The target was an ABM domain-containing protein from the Terrabacteria group. Its site spanned helices, strands and loops, mixing many charged side chains with a few aromatic and aliphatic ones.

Target sequence: MYGTVARIRPKPGQEKAIVALQEEWSKTRKPKAKGAIAGYLYKLDKKPDEMVLVAVFQDKKTYMANADDPEQDRWYRRFRALLQADPVWEDGEVIAGG

Starting antibody Fv: VH: QVQLQQSGAELVRPGTSVKISCKASGYSLTNFFIGWVKQRPGHGLEWIGDIDSGDDDTNYNEKFKGKATLTADTSSSTAYMQLSSLTSEDSAVYFCATRRQRHKYWGQGTTLTVSS VL: DIQMTQSSSSFSVSLGDRTTITCKASEDIDIYLAWFQQKPGNAPRLLISGASNRQTGVPSRFSGSGSGKDYTLSITSLQTEDVATYYCQQRYTDPLTFGGGTKLEIK

The predicted pose of the binder on its target:
């Protein structure tokens, strides 16, 4: 399994909109995104104006294919519009889990 | 793979306008955020603004409002930046870049020289 | 807007040596900092994001560090291909802003 842990900074007042976009991704994009396993948004206790996005795919190939998919780019443009800056992506292999 | 090809160098007189193009290949612009950056000799890089090629929504650095106008033509997969009322301070190299989720691609740059 | 300051405009360094390039933000940007390399006639290339996350294909002799307002790019075992101008960029809030650049030259 392969994915990312990304730090994001939403625009003030946009938490509900970001949650709605993530729920939309799960309902409409995830069934069509080959290899998509899981997605989570974390609201950080010590930095309540930041979130962490976790995404997990079957492998690096399916992860990168989603990143290059035109439909993913359409979703991402709407997501990015709710952020103060670009996400900080930390990509990696999942080497353990439960 | 995406490539961005910018129009060639321009030598223009003050008070005129110029339009710089940025053509995408290997990928439709309707799927891209296109950002523009100014680089002056001896100065750093400055973000000018962005355009969503899918719906033509723009976001400008306040410093460049009234100076730069961003447009896109989806049928030719080309983004444009028009610079108006040119002065010597507009002499720079201008880059376009994709603002994609993961893979970001840059054009080769367009040198603009504004000379009296 | 957040100002990014690179205090040195140029360095002259010998091949094989280590060098560091510094970048200071006008306010706390946490780890939301990127480093770019630009060779003459080319577009900038992203080297490091998130202050320390080296991008795919970037040699391990490049490393970044820092937090808050103060950040560094370290290049060990300098090679001829590393002759370039290096820019920091804050990615904490729009408008995204760059430092003025630090030109690295060979003695």
């Amino acid at each position: 399994m392969y994915g990312t842990v990304a730090r994001i900074r939403p625009k003030p007042g946009q938490e509900k909109a970001i949650v709605a976009l993530q729920e939309e991704w799960s309902k409409t994009r995830k069934p069509k995104a080959k290899g998509a396993i899981a997605g989570y948004l974390y609201k950080l206790d010590k930095k309540p104006d930041e979130m962490v996005l976790v995404a997990v795919f079957q492998d690096k190939k399916t992860y990168m294919a989603n990143a290059d998919d035109p439909e993913q780019d359409r979703w991402y443009r709407r997501f990015r519009a709710l952020l103060q800056a670009d996400p900080v992506w930390e990509d990696g292999e999942v080497i353990a889990g439960g | 793979q995406v490539q961005l090809q910018q129009s060639g160098a321009e030598l223009v007189r003050p008070g005129t306008s110029v339009k710089i193009s940025c053509k995408a290949s290997g990928y439709s612009l309707t799927n891209f955020f296109i950002g523009w950056v100014k680089q002056r000799p001896g100065h750093g890089l400055e973000w000018i603004g962005d355009i969503d090629s899918g719906d033509d929504d723009t976001n400008y650095n306040e410093k460049f409002k009234g100076k730069a106008t961003l447009t896109a033509d989806t049928s030719s997969s080309t983004a444009y930046m028009q610079l108006s009322s040119l002065t010597s301070e507009d002499s720079a190299v201008y880059f376009c870049a994709t603002r994609r989720q993961r893979h970001k691609y840059w054009g080769q740059g367009t040198t603009l020289t504004v000379s009296s | 807007d957040i100002q990014m300051t690179q205090s040195s405009s140029s360095f002259s360094v010998s091949l094989g040596d280590r060098t560091t390039i510094t970048c200071k933000a006008s306010e706390d940007i946490d780890i939301y900092l990127a480093w770019f390399q630009q060779k003459p006639g080319n577009a900038p290339r992203l080297l490091i994001s998130g202050a320390s996350n080296r991008q795919t294909g970037v040699p391990s002799r490049f490393s970044g560090s820092g937090s808050g307002k103060d950040y560094t790019l370290s290049i060990t075992s300098l090679q001829t291909e590393d002759v370039a101008t290096y820019y920091c960029q804050q990615r904490y809030t729009d408008p995204l802003t760059f430092g003025g650049g630090t030109k690295l030259e060979i003695k």

Numbering runs sequentially along each chain; binder residues carry the prefix VH or VL, and unprefixed residues belong to the target. Initially, VH faced mainly the helical stretch around D73 and R77, while VL lay over R7, R9 and V88. All structures, and all gains or losses in binding, were computed rather than measured. Each trial altered the best design so far, called the incumbent.

## Trial 1

Against the starting design, VH D52F, VL D30E and VL Y92R lowered predicted affinity. The original residues had, respectively, formed a salt bridge with R77, bridged R7 and K47, and rested against R9. The variant could not be placed reliably, so lost charge pairing and repulsion from R9 were only possible explanations.

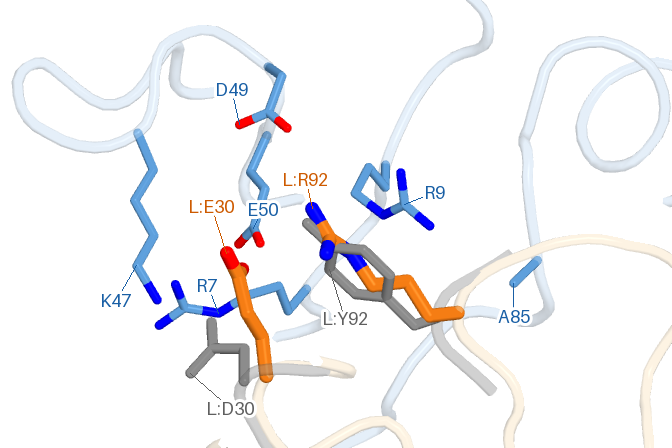
VL Y92R and VL D30E near R7, R9 and K47, with old side chains gray, new ones orange and target residues blue. Only one of the repeated predictions is pictured each time, with dashes for its possible hydrogen bonds; the text follows the consensus of the predictions, so the two can differ.

## Trial 2

Carrying VH R99K, VL Y32D and VL D94Y, the binder was predicted to bind far worse than the incumbent. The substitutions replaced the salt-bridge partners of D86 and R80 and a ring touching R7, R9, E50 and V88. No dependable pose emerged, and the loss could not be apportioned.

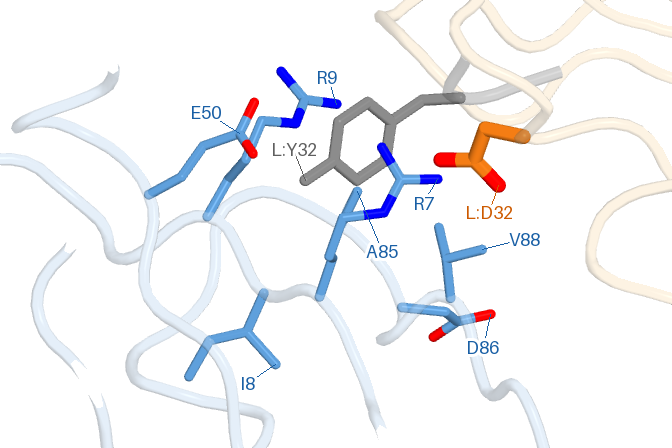
VL Y32D beside R7, R9, E50 and V88.

## Trial 3

For VH Q101Y, computed binding held about steady, and the incumbent stayed. Tyrosine kept the packing against Y76 and W89, added A67, and exchanged a hydrogen bond to Q72 for packing. Its backbone bonded to D73 while VH Y27 lost its bond there, suggesting that gains and losses cancelled.

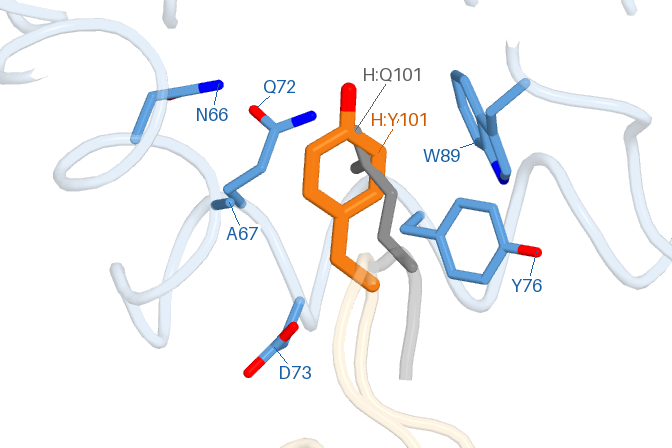
VH Q101Y among A67, Q72, Y76 and W89.

## Trial 4

Relative to the incumbent, VH N31Y, VH Q101Y and VL D30S raised predicted affinity, and all were carried forward. VH Y31 lay against R74 and R77 instead of hydrogen-bonding to R74, and VH Y101 contacted A67, Y76 and W89. VL S30 traded salt bridges with R7 and K47 for hydrogen bonds to R7 and E50, removing a negative charge beside E50. Added packing and reduced repulsion may have outweighed the lost bridges, including those to D68 and R80 elsewhere, but no single substitution could be credited.

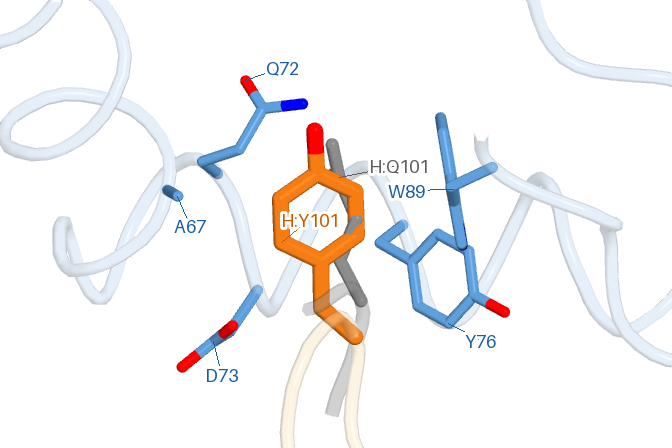
VH Q101Y with A67, Y76 and W89.

## Trial 5

With VL N53I, the binder was predicted to bind far better and became the incumbent. Asparagine had hydrogen-bonded to the W89 backbone and leaned on E90; isoleucine kept only the latter contact. A nonpolar branch may have suited the aliphatic stem of E90, although the contacts hardly explained so large a gain.

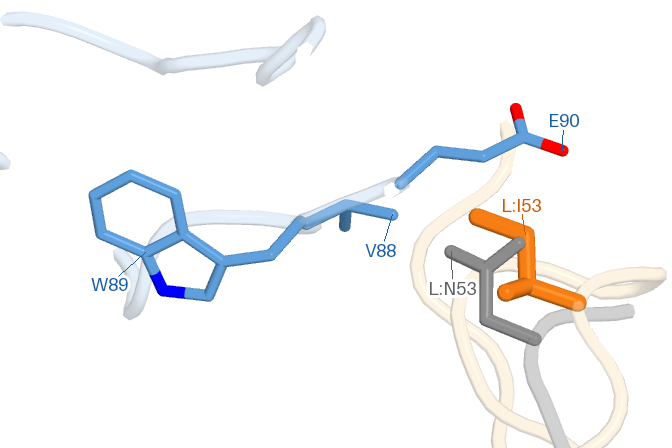
VL N53I beside V88, W89 and E90.

## Trial 6

For VH D52E, VH D55T and VH R100V, modelled binding deteriorated. In the incumbent, both aspartates paired with R77, and the arginine with D73. All three salt bridges vanished, even though glutamate retained its charge, suggesting that side-chain length mattered too.

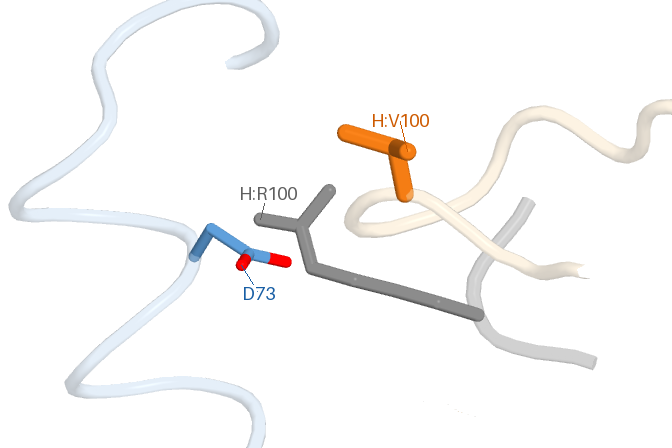
VH R100V near D73, with the old binder laid onto the new pose.

## Trial 7

Compared with the incumbent, VL Y92I lowered predicted affinity. Tyrosine had packed against R9 and hydrogen-bonded to it through both backbone and side chain. Isoleucine preserved only the packing, so hydrophobic bulk alone appeared insufficient.

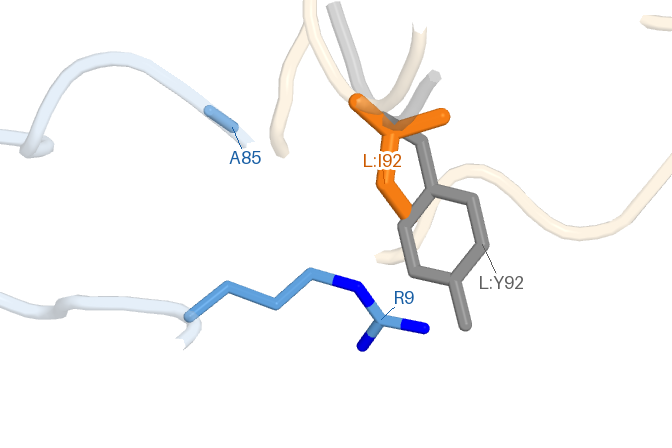
VL Y92I beside R9 and A85.

## Trial 8

Bearing VH Y27F, VH G54N and VL Y92S, the binder was expected to bind far worse. VH position 27 still lacked a stable contact, and VH position 54 still only grazed R77. VL S92 kept both hydrogen bonds to R9 but lost the packing, a plausible cause that this combination did not isolate.

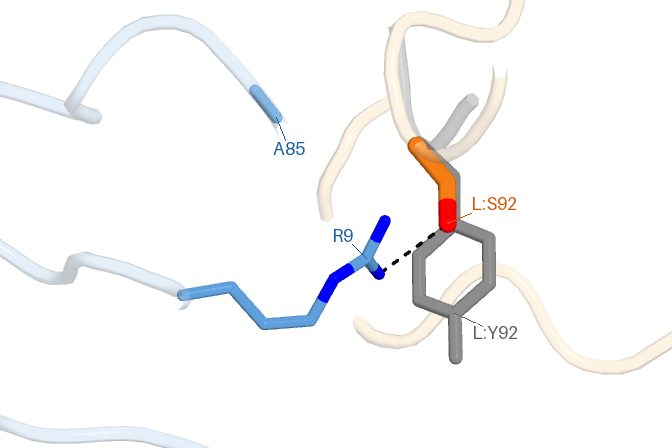
VL Y92S with R9 and A85.

## Trial 9

With VH Y27D, VL S30F and VL I31V, computed binding deteriorated sharply. The VL substitutions removed a hydrogen bond to E50 and packing against R7, and none of the new side chains engaged the target steadily. VH Y31 also left R77; gains elsewhere, including a bridge from VH D57 to R77, apparently failed to compensate.

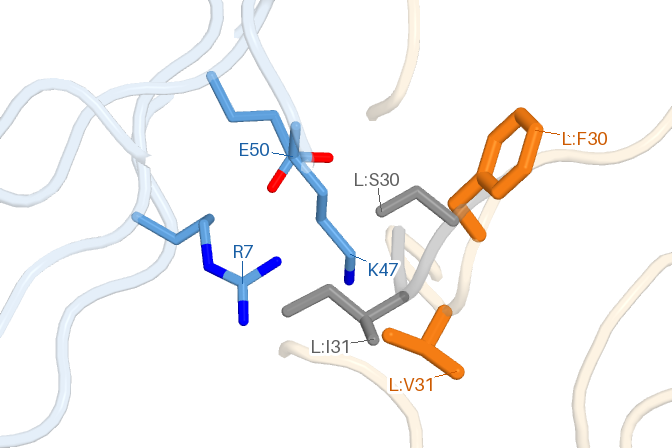
VL S30F and VL I31V near R7, K47 and E50.

## Trial 10

Against the incumbent, VL Y32F raised predicted affinity and was retained. Without its hydroxyl, the ring lost its hydrogen bond and packing with E50, but kept R9, A85 and V88 and added R7. Elsewhere, VH L29 gained contact with D73. The patch seemed to reward a snug nonpolar ring more than that hydrogen bond.

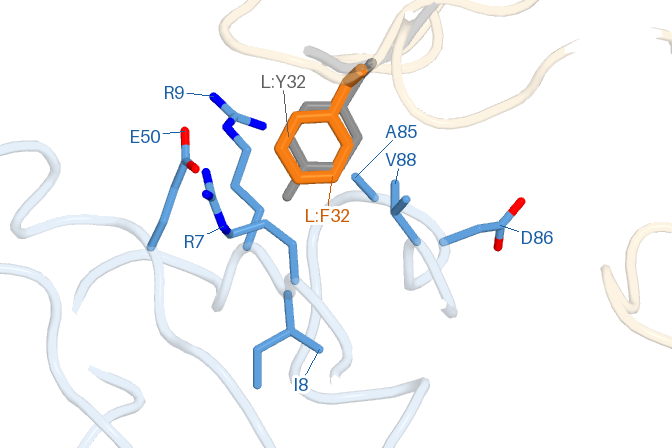
VL Y32F among R7, R9, E50, A85 and V88.

## Trial 11

Carrying VH R102K, the binder was predicted to bind worse. Lysine preserved the salt bridge with D91 and the packing against W89, but touched Y63 without hydrogen-bonding to it. Arginine's flat guanidinium group, with several donors, was probably better able to serve all three partners.

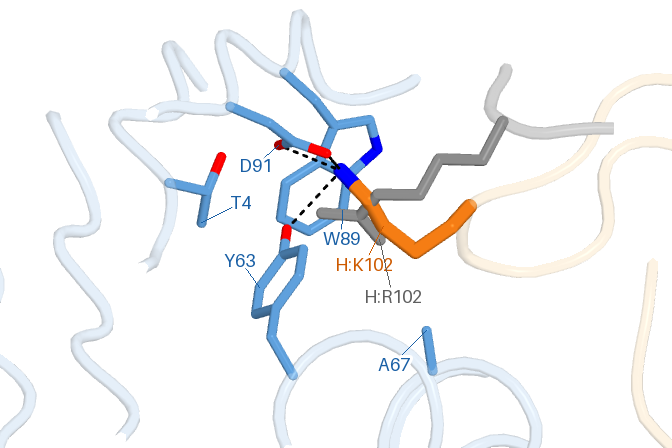
VH R102K beside Y63, W89 and D91.

## Trial 12

For VH R100G, VL I31V and VL Q55E, modelled binding fell steeply. Glycine surrendered the bridge to D73 and most contact with Y76, while VH D55 lost its bridge to R77. VL V31 still met R7, and VL position 55 had no lasting contact before or after. The contacts thus implicated the missing arginine without proving it responsible.

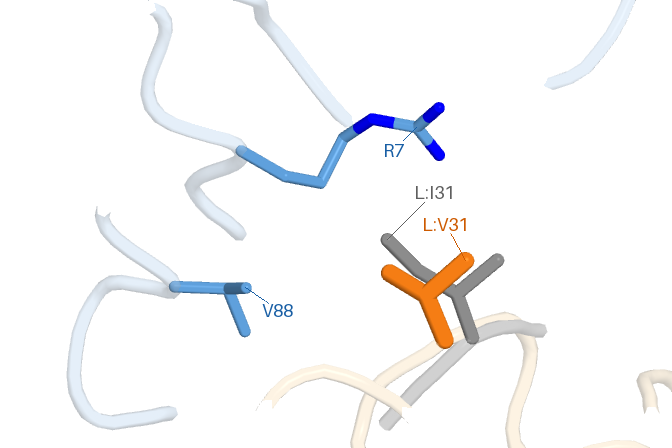
VL I31V near R7 and V88.

## Trial 13

With the incumbent as the baseline, VH R99H lowered predicted affinity. Arginine had paired with D86 despite lying near the like-charged R80, whereas histidine merely brushed Y76, R80 and D86. Bridges to R77 and K47 also lapsed elsewhere, and these losses presumably outweighed any relief of repulsion.

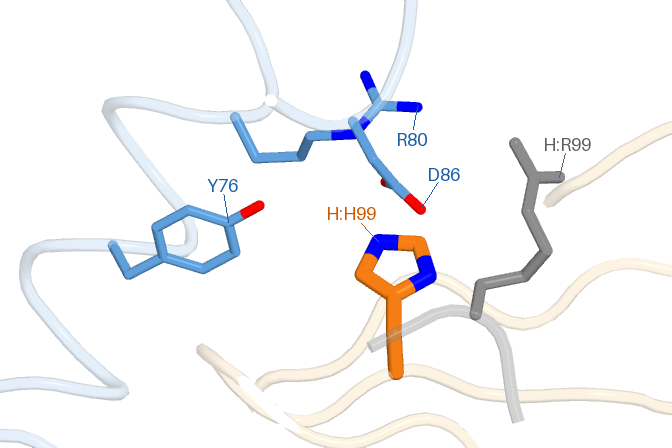
VH R99H among Y76, R80 and D86.

## Trial 14

With VL R91L, the binder was expected to bind worse than the incumbent. This arginine had supplied another salt bridge to D86, while leucine scarcely reached A85. The acidic loop residue appeared to favor positive partners from both chains.

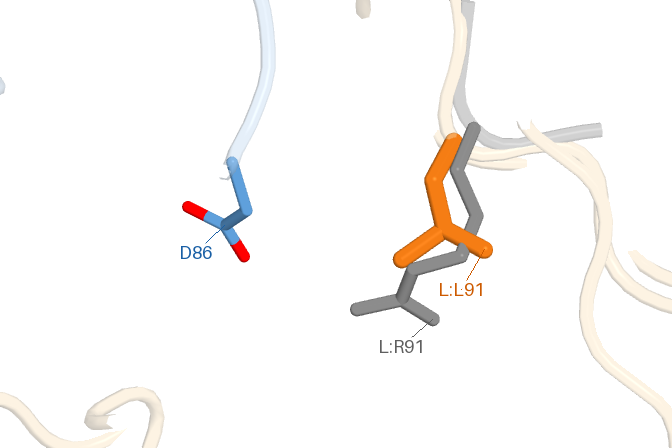
VL R91L beside D86.

## Trial 15

For VL F32L, computed binding deteriorated greatly. Leucine still contacted R9 and V88 but lost R7 and A85; the pose shifted, and the bridges from VH D55 to R77 and VL D28 to K47 disappeared. The broad aromatic face may have seated the Fv in a way the smaller side chain could not.

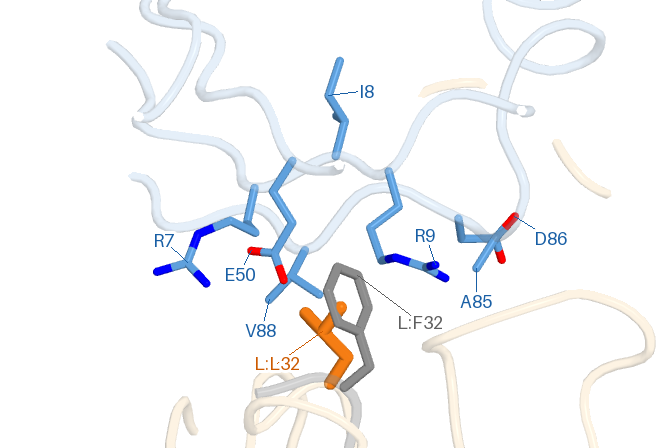
VL F32L among R7, R9, A85 and V88.

## Trial 16

Relative to the incumbent, VL Y92N lowered predicted affinity markedly. Asparagine retained both hydrogen bonds and the packing with R9, so the local contacts did not explain the drop. Taken with isoleucine and serine, it suggested a preference for tyrosine's large ring beside this arginine.

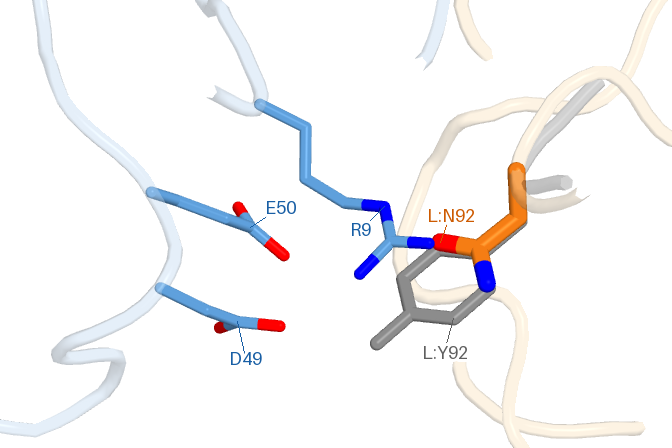
VL Y92N near R9, D49 and E50.

## Trial 17

Carrying VH D55S, the binder was predicted to bind worse. A salt bridge with R77 gave way to a glancing contact. Although VH D52 also paired with R77, the second carboxylate was apparently not redundant.

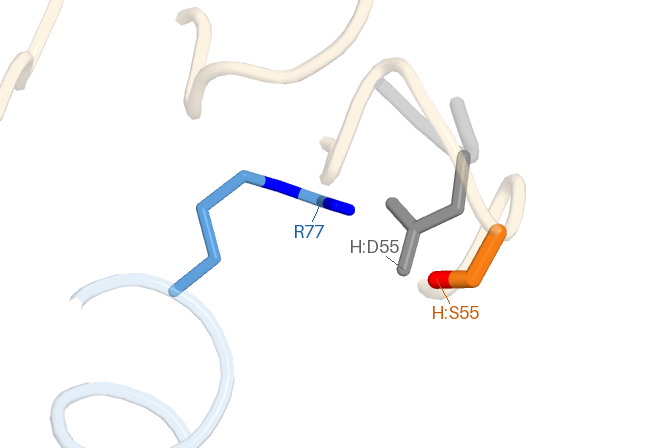
VH D55S beside R77.

## Trial 18

For VH L29G, VH R100L and VL I53V, modelled binding declined severely. Glycine abandoned the packing against D68 and D73, and leucine lost the D73 salt bridge and most contact with Y76. Valine still rested on E90, making the VH losses the likelier, though unisolated, causes.

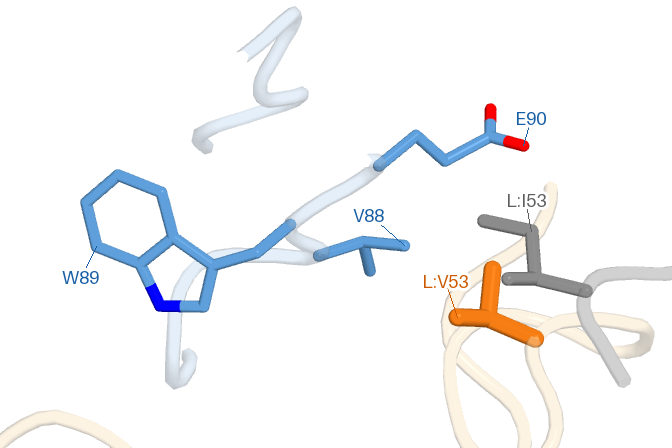
VL I53V with V88, W89 and E90.

## The resulting design

The best design came from trial 10 and carried VH N31Y, VH Q101Y, VL D30S, VL Y32F and VL N53I. It was predicted to bind far better than the start, through a confidently modelled interface.

Final sequence: VH: QVQLQQSGAELVRPGTSVKISCKASGYSLTYFFIGWVKQRPGHGLEWIGDIDSGDDDTNYNEKFKGKATLTADTSSSTAYMQLSSLTSEDSAVYFCATRRYRHKYWGQGTTLTVSS VL: DIQMTQSSSSFSVSLGDRTTITCKASEDISIFLAWFQQKPGNAPRLLISGASIRQTGVPSRFSGSGSGKDYTLSITSLQTEDVATYYCQQRYTDPLTFGGGTKLEIK

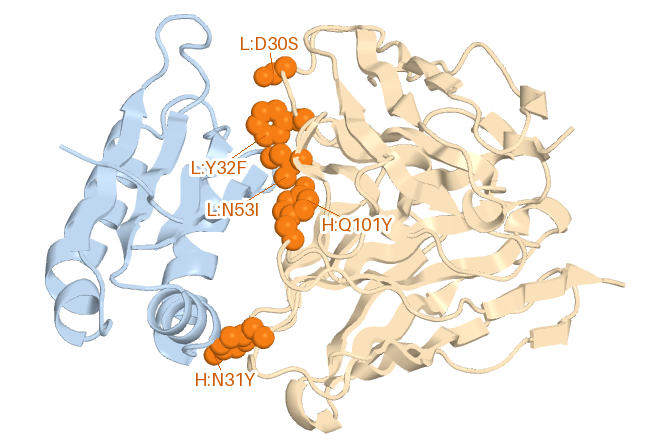
The whole final complex, with the target pale blue, the binder pale orange and side chains differing from the start as orange spheres.

Over the target's strands, the predictions favored nonpolar packing, most clearly from VL I53 against E90 and VL F32 across R7, R9, A85 and V88. They also preferred VL Y92 at R9 to every replacement tried. VH Y31 at R77, VH Y101 at W89 and the small, neutral VL S30 at E50 were supported only as a group.

Around this packing, the predictions favored complementary charge: aspartates at VH 52 and 55 for R77, and arginines at VH 99 and VL 91 for D86, VH 100 for D73 and VH 102 for D91. The evidence for VH 52 and 100 came only from combined substitutions. The changes to avoid were removing those charges, substituting lysine at VH 102, and giving up the aromatic rings at VL 32 and 92.